# A nanobody against an archaeal SUI1 homolog

An arginine stands on a helix of the archaeal protein translation factor SUI1 homolog, offering a partner both a positive charge and a stretch of hydrocarbon. It belongs to a site spanning two helices and a loop, against which a 118-residue nanobody was mutated step by step. Nothing was tested at the bench: all structures and effects on binding were model predictions.

Target: MSVDICSVCNLPKDLCVCKAIEREGAVHRIKISRTKAKFNKYVTVVDGIEKSQIKEIYKALKRKLACGGAIKDGSIVLQGDHKKKVKDILIALGYKKDIIEEVD

Starting nanobody: QVQLQESGGGLVQPGGSLRLSCAASGSTDGIIAMGWYRQVPGKERELVATIYLNGRISFADSARGRFTISRGNAKNTVYLQMNNLKPEDTAVYYCWSADIDDLGEKTWGQGTQVTVSS

This is the structural model for those sequences.
């Protein structure tokens, strides 16, 4: 079963957000970083998710990554180093690639 | 498994309006997008509209400006409001959903007929 893939975002075309209509209101940049926690283990931090969406997006990220985490100070914190995977998942959840930034 | 149940189709005059509904049941926790395709007999299915988990929406060019897609509070129901209907909109409308665990596979409803004629 073949599915047409968007050449820009690499998602199936019916999940592609490249031509999605912008919601009214400010567009926030999303930043994905990693940092070390206790015992030299990485966590992945996602900043910029709207407060009204953050619980829902957090649940989706945890489900796909099969990891633990928390919402802390308006950010999503995920156990492990998931920076690249998180970006791909966020695009599938409806966020445009150009507002997502991977940072150090 | 997710099951999708459409309703709201029917016969309408040109210029009229219809509101389609689709309710998802079963294992819905993984749904990250829902939307509508339509199919005219003898033609390929055509994407109409998508609503994503974060609330963003997209439309095919043929639907832009006349159709609105929205989601119920529980996020297991999606609506397609179709205004200023034309005979060309006559088709079977299929609800679909996508699951985070298998982005390449869609779940489909059984379809609801929309007929636009005088």
């Amino acid at each position: 079963m073949s599915v047409d893939i968007c050449s820009v975002c690499n998602l199936p075309k019916d999940l592609c957000v490249c031509k999605a209509i912008e919601r009214e209101g400010a567009v926030h940049r999303i930043k994905i970083s990693r940092t070390k926690a206790k015992f030299n283990k990485y966590v992945t931090v996602v900043d910029g998710i709207e407060k009204s969406q953050i619980k829902e997006i957090y649940k989706a990220l945890k489900r796909k990554l099969a990891c633990g985490g928390a919402i802390k100070d308006g950010s999503i914190v995920l156990q492990g180093d998931h920076k690249k995977k998180v970006k791909d998942i966020l695009i599938a959840l409806g966020y445009k690639k150009d507002i997502i930034e991977e940072v150090d | 498994q997710v099951q999708l149940q459409e309703s709201g189709g029917g016969l309408v005059q040109p210029g009229g309006s219809l509101r389609l509904s689709c309710a998802a049941s079963g294992s819905t926790d993984g749904i990250i997008a829902m939307g509508w395709y339509r199919q005219v007999p003898g033609k390929e299915r055509e994407l109409v509209a998508t609503i994503y988990l974060n609330g963003r929406i997209s439309f095919a060019d043929s639907a832009r400006g006349r159709f609105t897609i929205s989601r119920g509070n529980a996020k297991n129901t999606v609506y397609l409001q179709m205004n200023n209907l034309k005979p060309e909109d006559t088709a079977v409308y299929y609800c679909w959903s996508a699951d985070i665990d298998d982005l390449g596979e869609k779940t489909w409803g059984q379809g609801t007929q929309v007929t636009v004629s005088s």

Residues are numbered sequentially along each chain, not by an antibody scheme. At the start, the binder's CDR2 lay against target residues L93 to K96, and its CDR3 met the helix bearing R63. Framework and loop residues also touched the target's N-terminal segment around D14 and L15.

## The edges of CDR3

The first step was G104S, at a binder glycine that only grazed the target's V3. Predicted affinity held level, and the starting design remained the running best. The serine found no lasting partner, and the binder's N54 stopped packing on target L93, apparently at little cost.

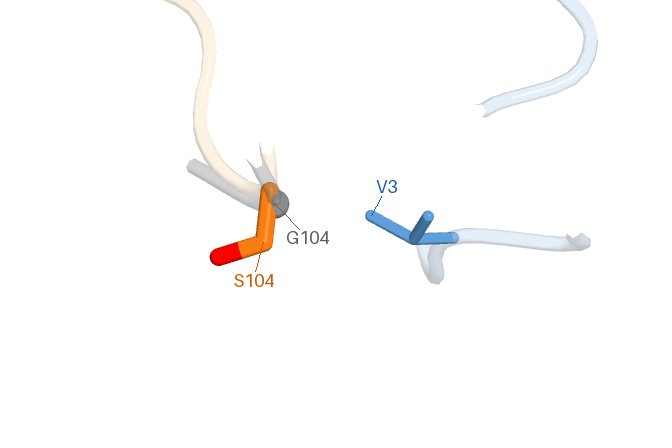
G104S near target V3, with the old side chain in gray, the new one in orange and the target in blue. Throughout, dashed lines are the polar contacts of just the one model drawn; the text counts only contacts that most of the models share.

D99S replaced a CDR3 aspartate that brushed the target's R63. The variant scored about even with the running best and was not kept. S99 made no steady contact, while binder N54 and I100 eased off target L93 and A60, respectively. The acid seemed to contribute little, despite the arginine nearby.

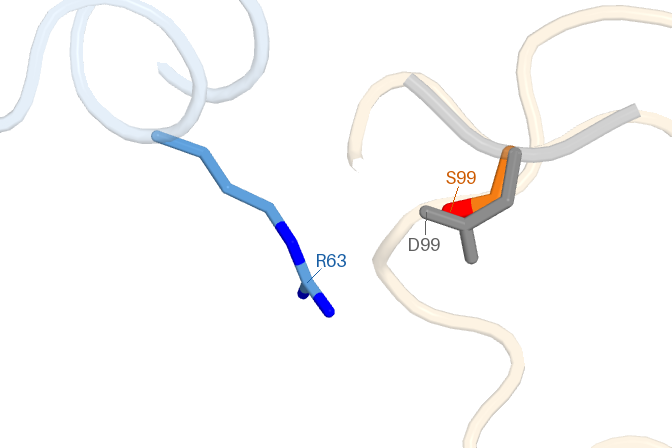
D99S beside target R63.

## CDR2 and CDR3 at the helices

N54H altered a closely engaged CDR2 residue. The asparagine's backbone hydrogen-bonded to target Q53 and to the backbone of L93, its side chain bonded to the backbone of G94, and it packed against L93, G94 and Y95. Predicted affinity fell sharply. The complex could no longer be placed with confidence, perhaps because a ring could not reproduce the small amide's fit.

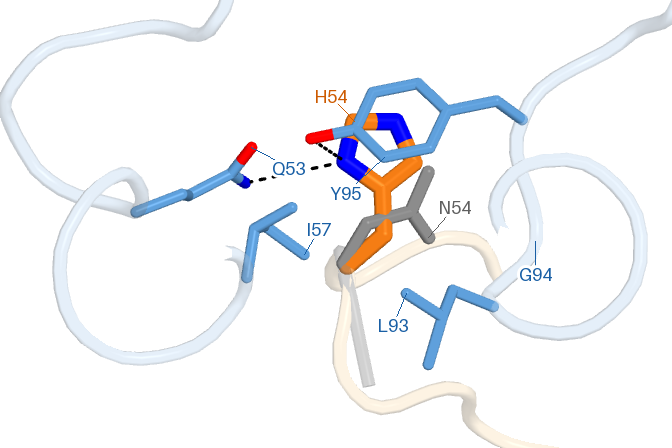
N54H among target Q53, L93, G94 and Y95.

In CDR3, I100L changed an isoleucine that rested on target A60, R63 and K64 and bonded to K64 through its backbone. The mutation was predicted to diminish binding. Leucine kept the hydrogen bond and the packing on A60 and K64, but lost R63. Elsewhere, binder R56 moved away from the like charge of target K96. Since the isomers differ only in branching, shape probably mattered.

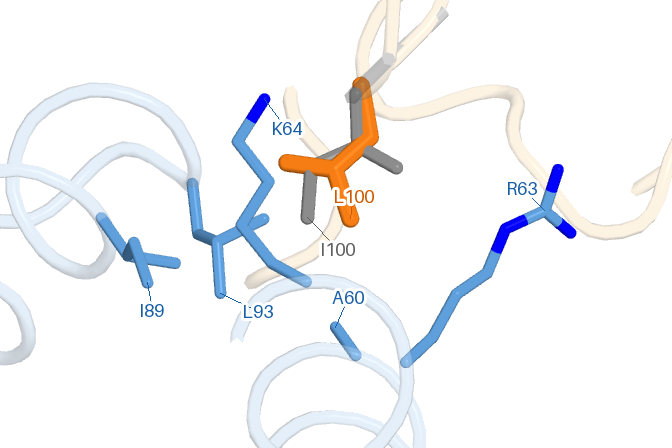
I100L against target A60, R63 and K64.

N54G removed the side chain that reached the backbone of target G94. This design scored far below the running best, and no reliable pose emerged. Glycine cannot clash through bulk, so the asparagine presumably supplied something useful, whether its hydrogen bond, its packing or restraint of the loop.

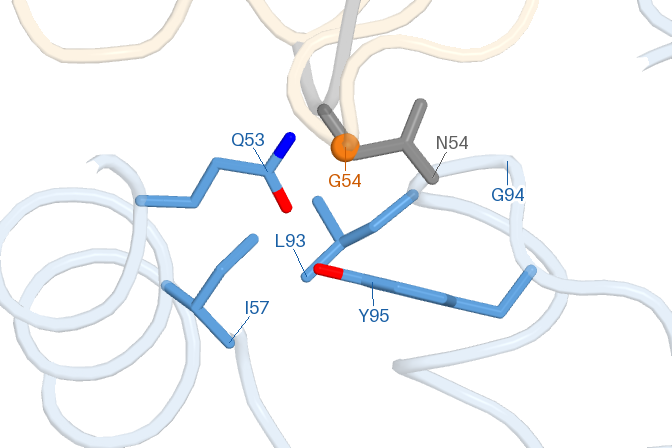
N54G near target Q53, L93, G94 and Y95.

I32L+G55E combined mutations at a CDR1 isoleucine lying on target L93 and a CDR2 glycine without a steady partner. The pair underperformed badly in silico. The binding mode became uncertain, and either altered packing or the loss of a flexible glycine could have been responsible.

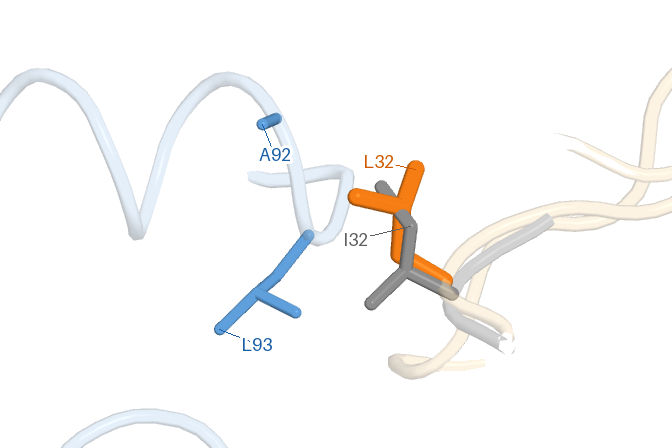
I32L beside target A92 and L93.

R56Y replaced a binder arginine that formed a salt bridge with target E22, bonded to the backbone of G94, and packed on V17 and the similarly charged K96. Predicted affinity decreased. Tyrosine gave up these contacts and settled on A20; binder L53 gained target I57, while N54 lost its packing on L93. The arginine's polar contacts were apparently worth more than relief from charge repulsion.

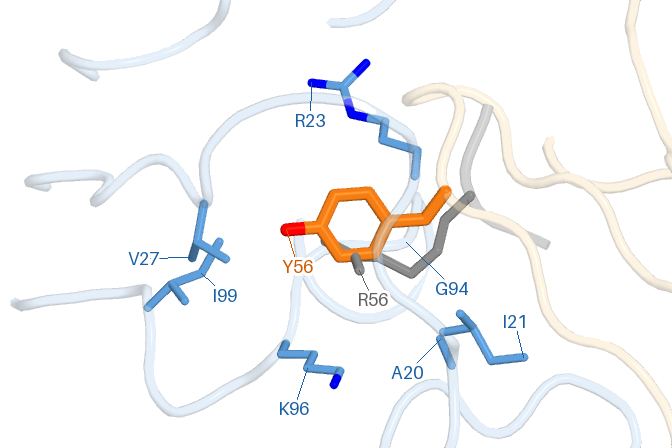
R56Y with target A20, G94 and K96.

N54K put a long, charged side chain in place of the amide nestled against target L93, G94 and Y95. It was predicted to diminish binding severely, and the model offered no trustworthy arrangement. Lysine can donate hydrogen bonds, but probably reached too far to use the asparagine's partner.

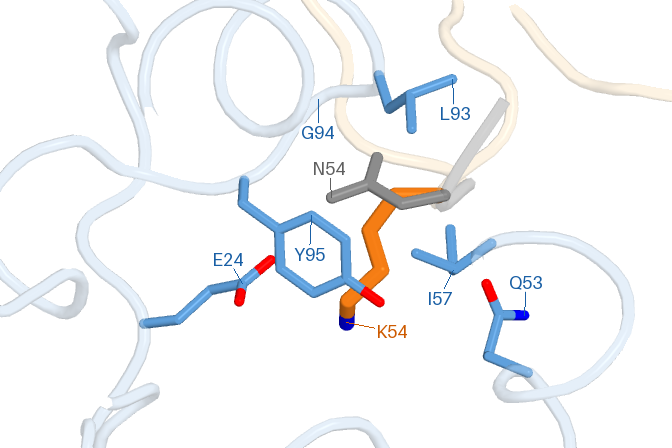
N54K near target Q53, L93, G94 and Y95.

## The contact with the N-terminal segment

A98Q enlarged a CDR3 alanine that packed on the target's L15. Predicted affinity rose greatly, and this design became the running best. The glutamine itself held no steady contact. Instead, the pose shifted: binder Y37 lost its hydrogen bond to target D14, Y52 left V17, and N54 ceased packing on L93. The larger, polar residue may have disfavored the old arrangement around L15 and allowed a better seat on the helices, although the lost contacts alone did not explain the gain.

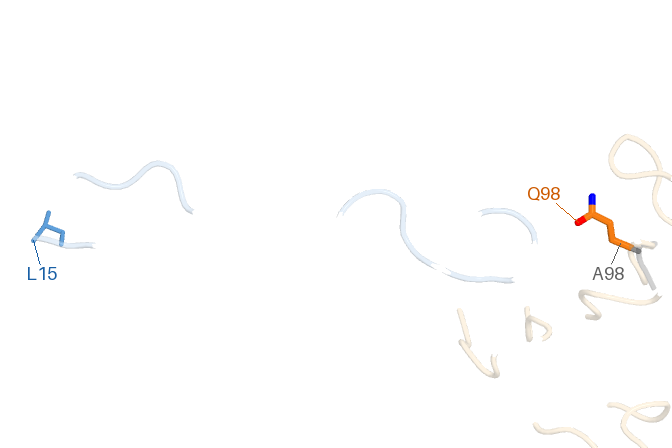
A98Q and target L15.

## Around L93 and R63

On the A98Q background, N54L replaced an asparagine that still bonded to target Q53, L93 and G94 and packed on G94 and Y95. Predicted affinity dropped steeply, leaving no dependable pose. Leucine roughly matches asparagine in size but has no side-chain donor. Together with histidine, glycine and lysine, it suggested that this spot needed both compactness and the amide's bonding geometry.

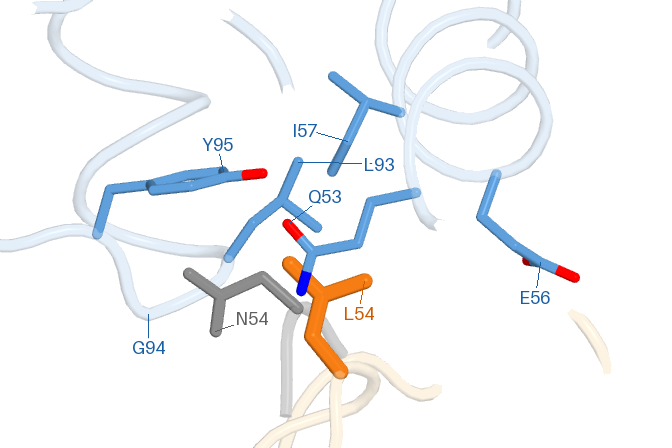
N54L among target Q53, L93, G94 and Y95.

D101W exchanged the CDR3 aspartate that formed a salt bridge with target R63 for a large aromatic residue. The variant scored far below the running best. Tryptophan packed on R63 and the backbone of binder D29 gained a bond to it, but binder I100 lost its contact there. The ring may have crowded out its neighbor while replacing a polar interaction.

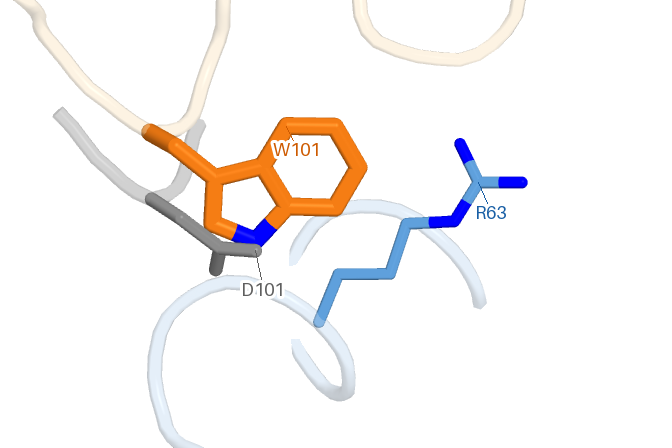
D101W against target R63.

I100Y introduced a ring where the binder's isoleucine fitted against target A60, R63 and K64. A large decrease in affinity was predicted, and the complex had no well-defined pose. As with leucine, the likely difficulty was fit, with the bulkier tyrosine tolerated even less.

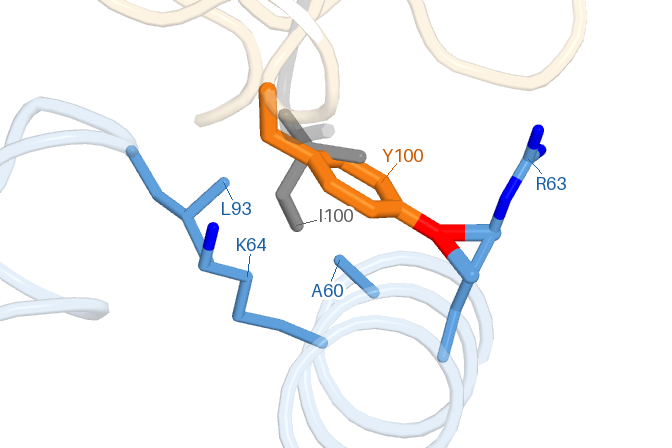
I100Y near target A60, R63 and K64.

L53H changed a CDR2 leucine that packed on the target's E56 and L93. It underperformed the running best by a wide margin in silico. Histidine touched the same residues, so the contacts did not account for the loss. A flat, polar ring may simply have suited L93 less well than an aliphatic side chain.

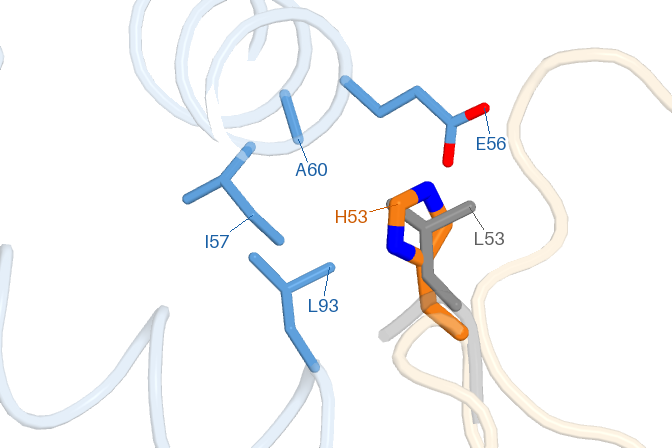
L53H beside target E56 and L93.

## The periphery

S58E+G104K placed charges in CDR2 and CDR3, at positions that had no steady target contact in the running best. The pair was predicted to boost binding and was carried forward alongside A98Q. Neither new residue engaged the target steadily. Longer-range electrostatics or altered loop preferences could have helped, but the cause was unclear and neither mutation could be credited alone.

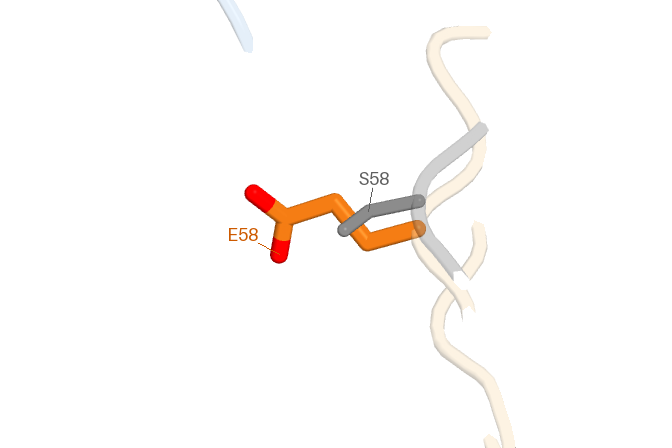
S58E, with no target residue near enough to be drawn.

## CDR1 and CDR3 together

I32L+L103M altered neighboring hydrophobic contacts: binder I32 lay on target A92 and L93, and binder L103 on K64 and A92. Predicted affinity fell far below that of the running best. L32 retained only A92, M103 scarcely reached A92, and binder I100 lost target R63. These conservative mutations seemed to loosen a closely fitted patch. I32L had now appeared in two unfavorable pairs, but was never tested alone.

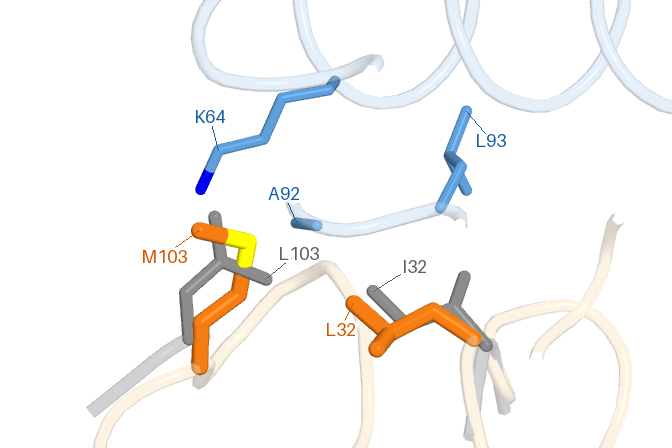
I32L+L103M against target K64, A92 and L93.

D29E+D101Q changed aspartates in CDR1 and CDR3, each of which formed a salt bridge with target R63. Predicted affinity was essentially unchanged, and the running best stood. E29 barely reached the arginine, while Q101 hydrogen-bonded to its backbone. The salt bridges therefore appeared replaceable, suggesting that the penalty for D101W reflected bulk or lost hydrogen bonding more than lost charge alone.

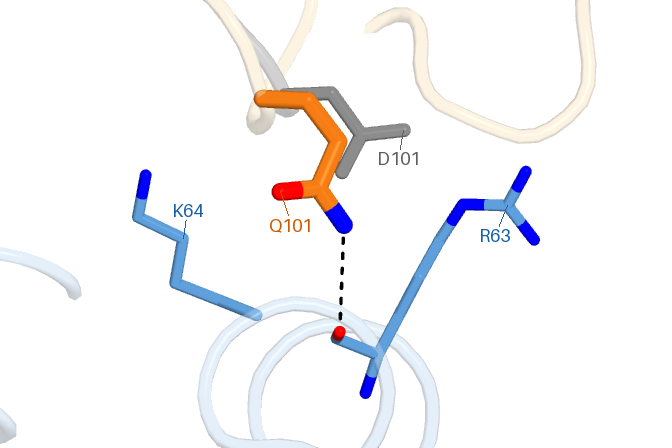
D29E+D101Q, shown at D101Q beside target R63 and K64.

## The whole interface

The best design carried S58E+A98Q+G104K and scored far above the start, with a confidently predicted interface.

Final nanobody: QVQLQESGGGLVQPGGSLRLSCAASGSTDGIIAMGWYRQVPGKERELVATIYLNGRIEFADSARGRFTISRGNAKNTVYLQMNNLKPEDTAVYYCWSQDIDDLKEKTWGQGTQVTVSS

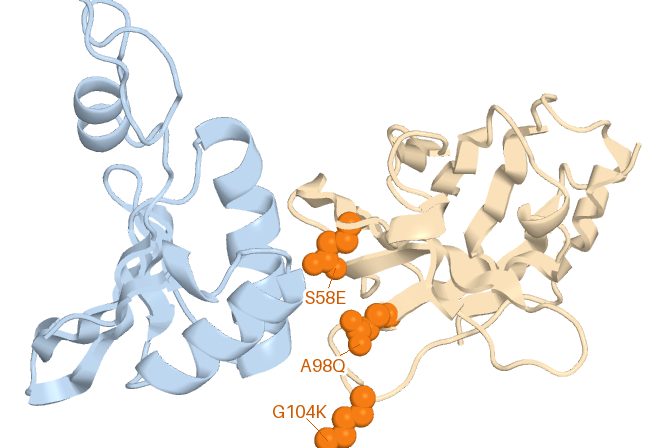
The final complex, with the target in pale blue, the binder in pale orange and the side chains that differ from the start as orange spheres.

None of the retained mutations made a steady target contact. The modelled interface no longer included the target's N-terminal segment and centered on the two helices and the G94 to K96 loop.

At that loop, the predictions favored asparagine at binder position 54, bonded to the target's backbone, and arginine over tyrosine at 56. Against target A60, R63, K64, A92 and L93, they favored closely fitted aliphatic side chains: I100 and L53, with I32 and L103 supported only jointly. Binder Y52 added packing on target L93 and G94, and K75 paired with target E56, though neither was varied. Target R63 accepted an acid or, in a paired mutation, a neutral amide at binder position 101.

The predictions favored keeping Q98 and the E58 and K104 pair, and avoiding rings at positions 53, 100 and 101, every replacement tried at 54, and even modest reshaping of the aliphatic contacts.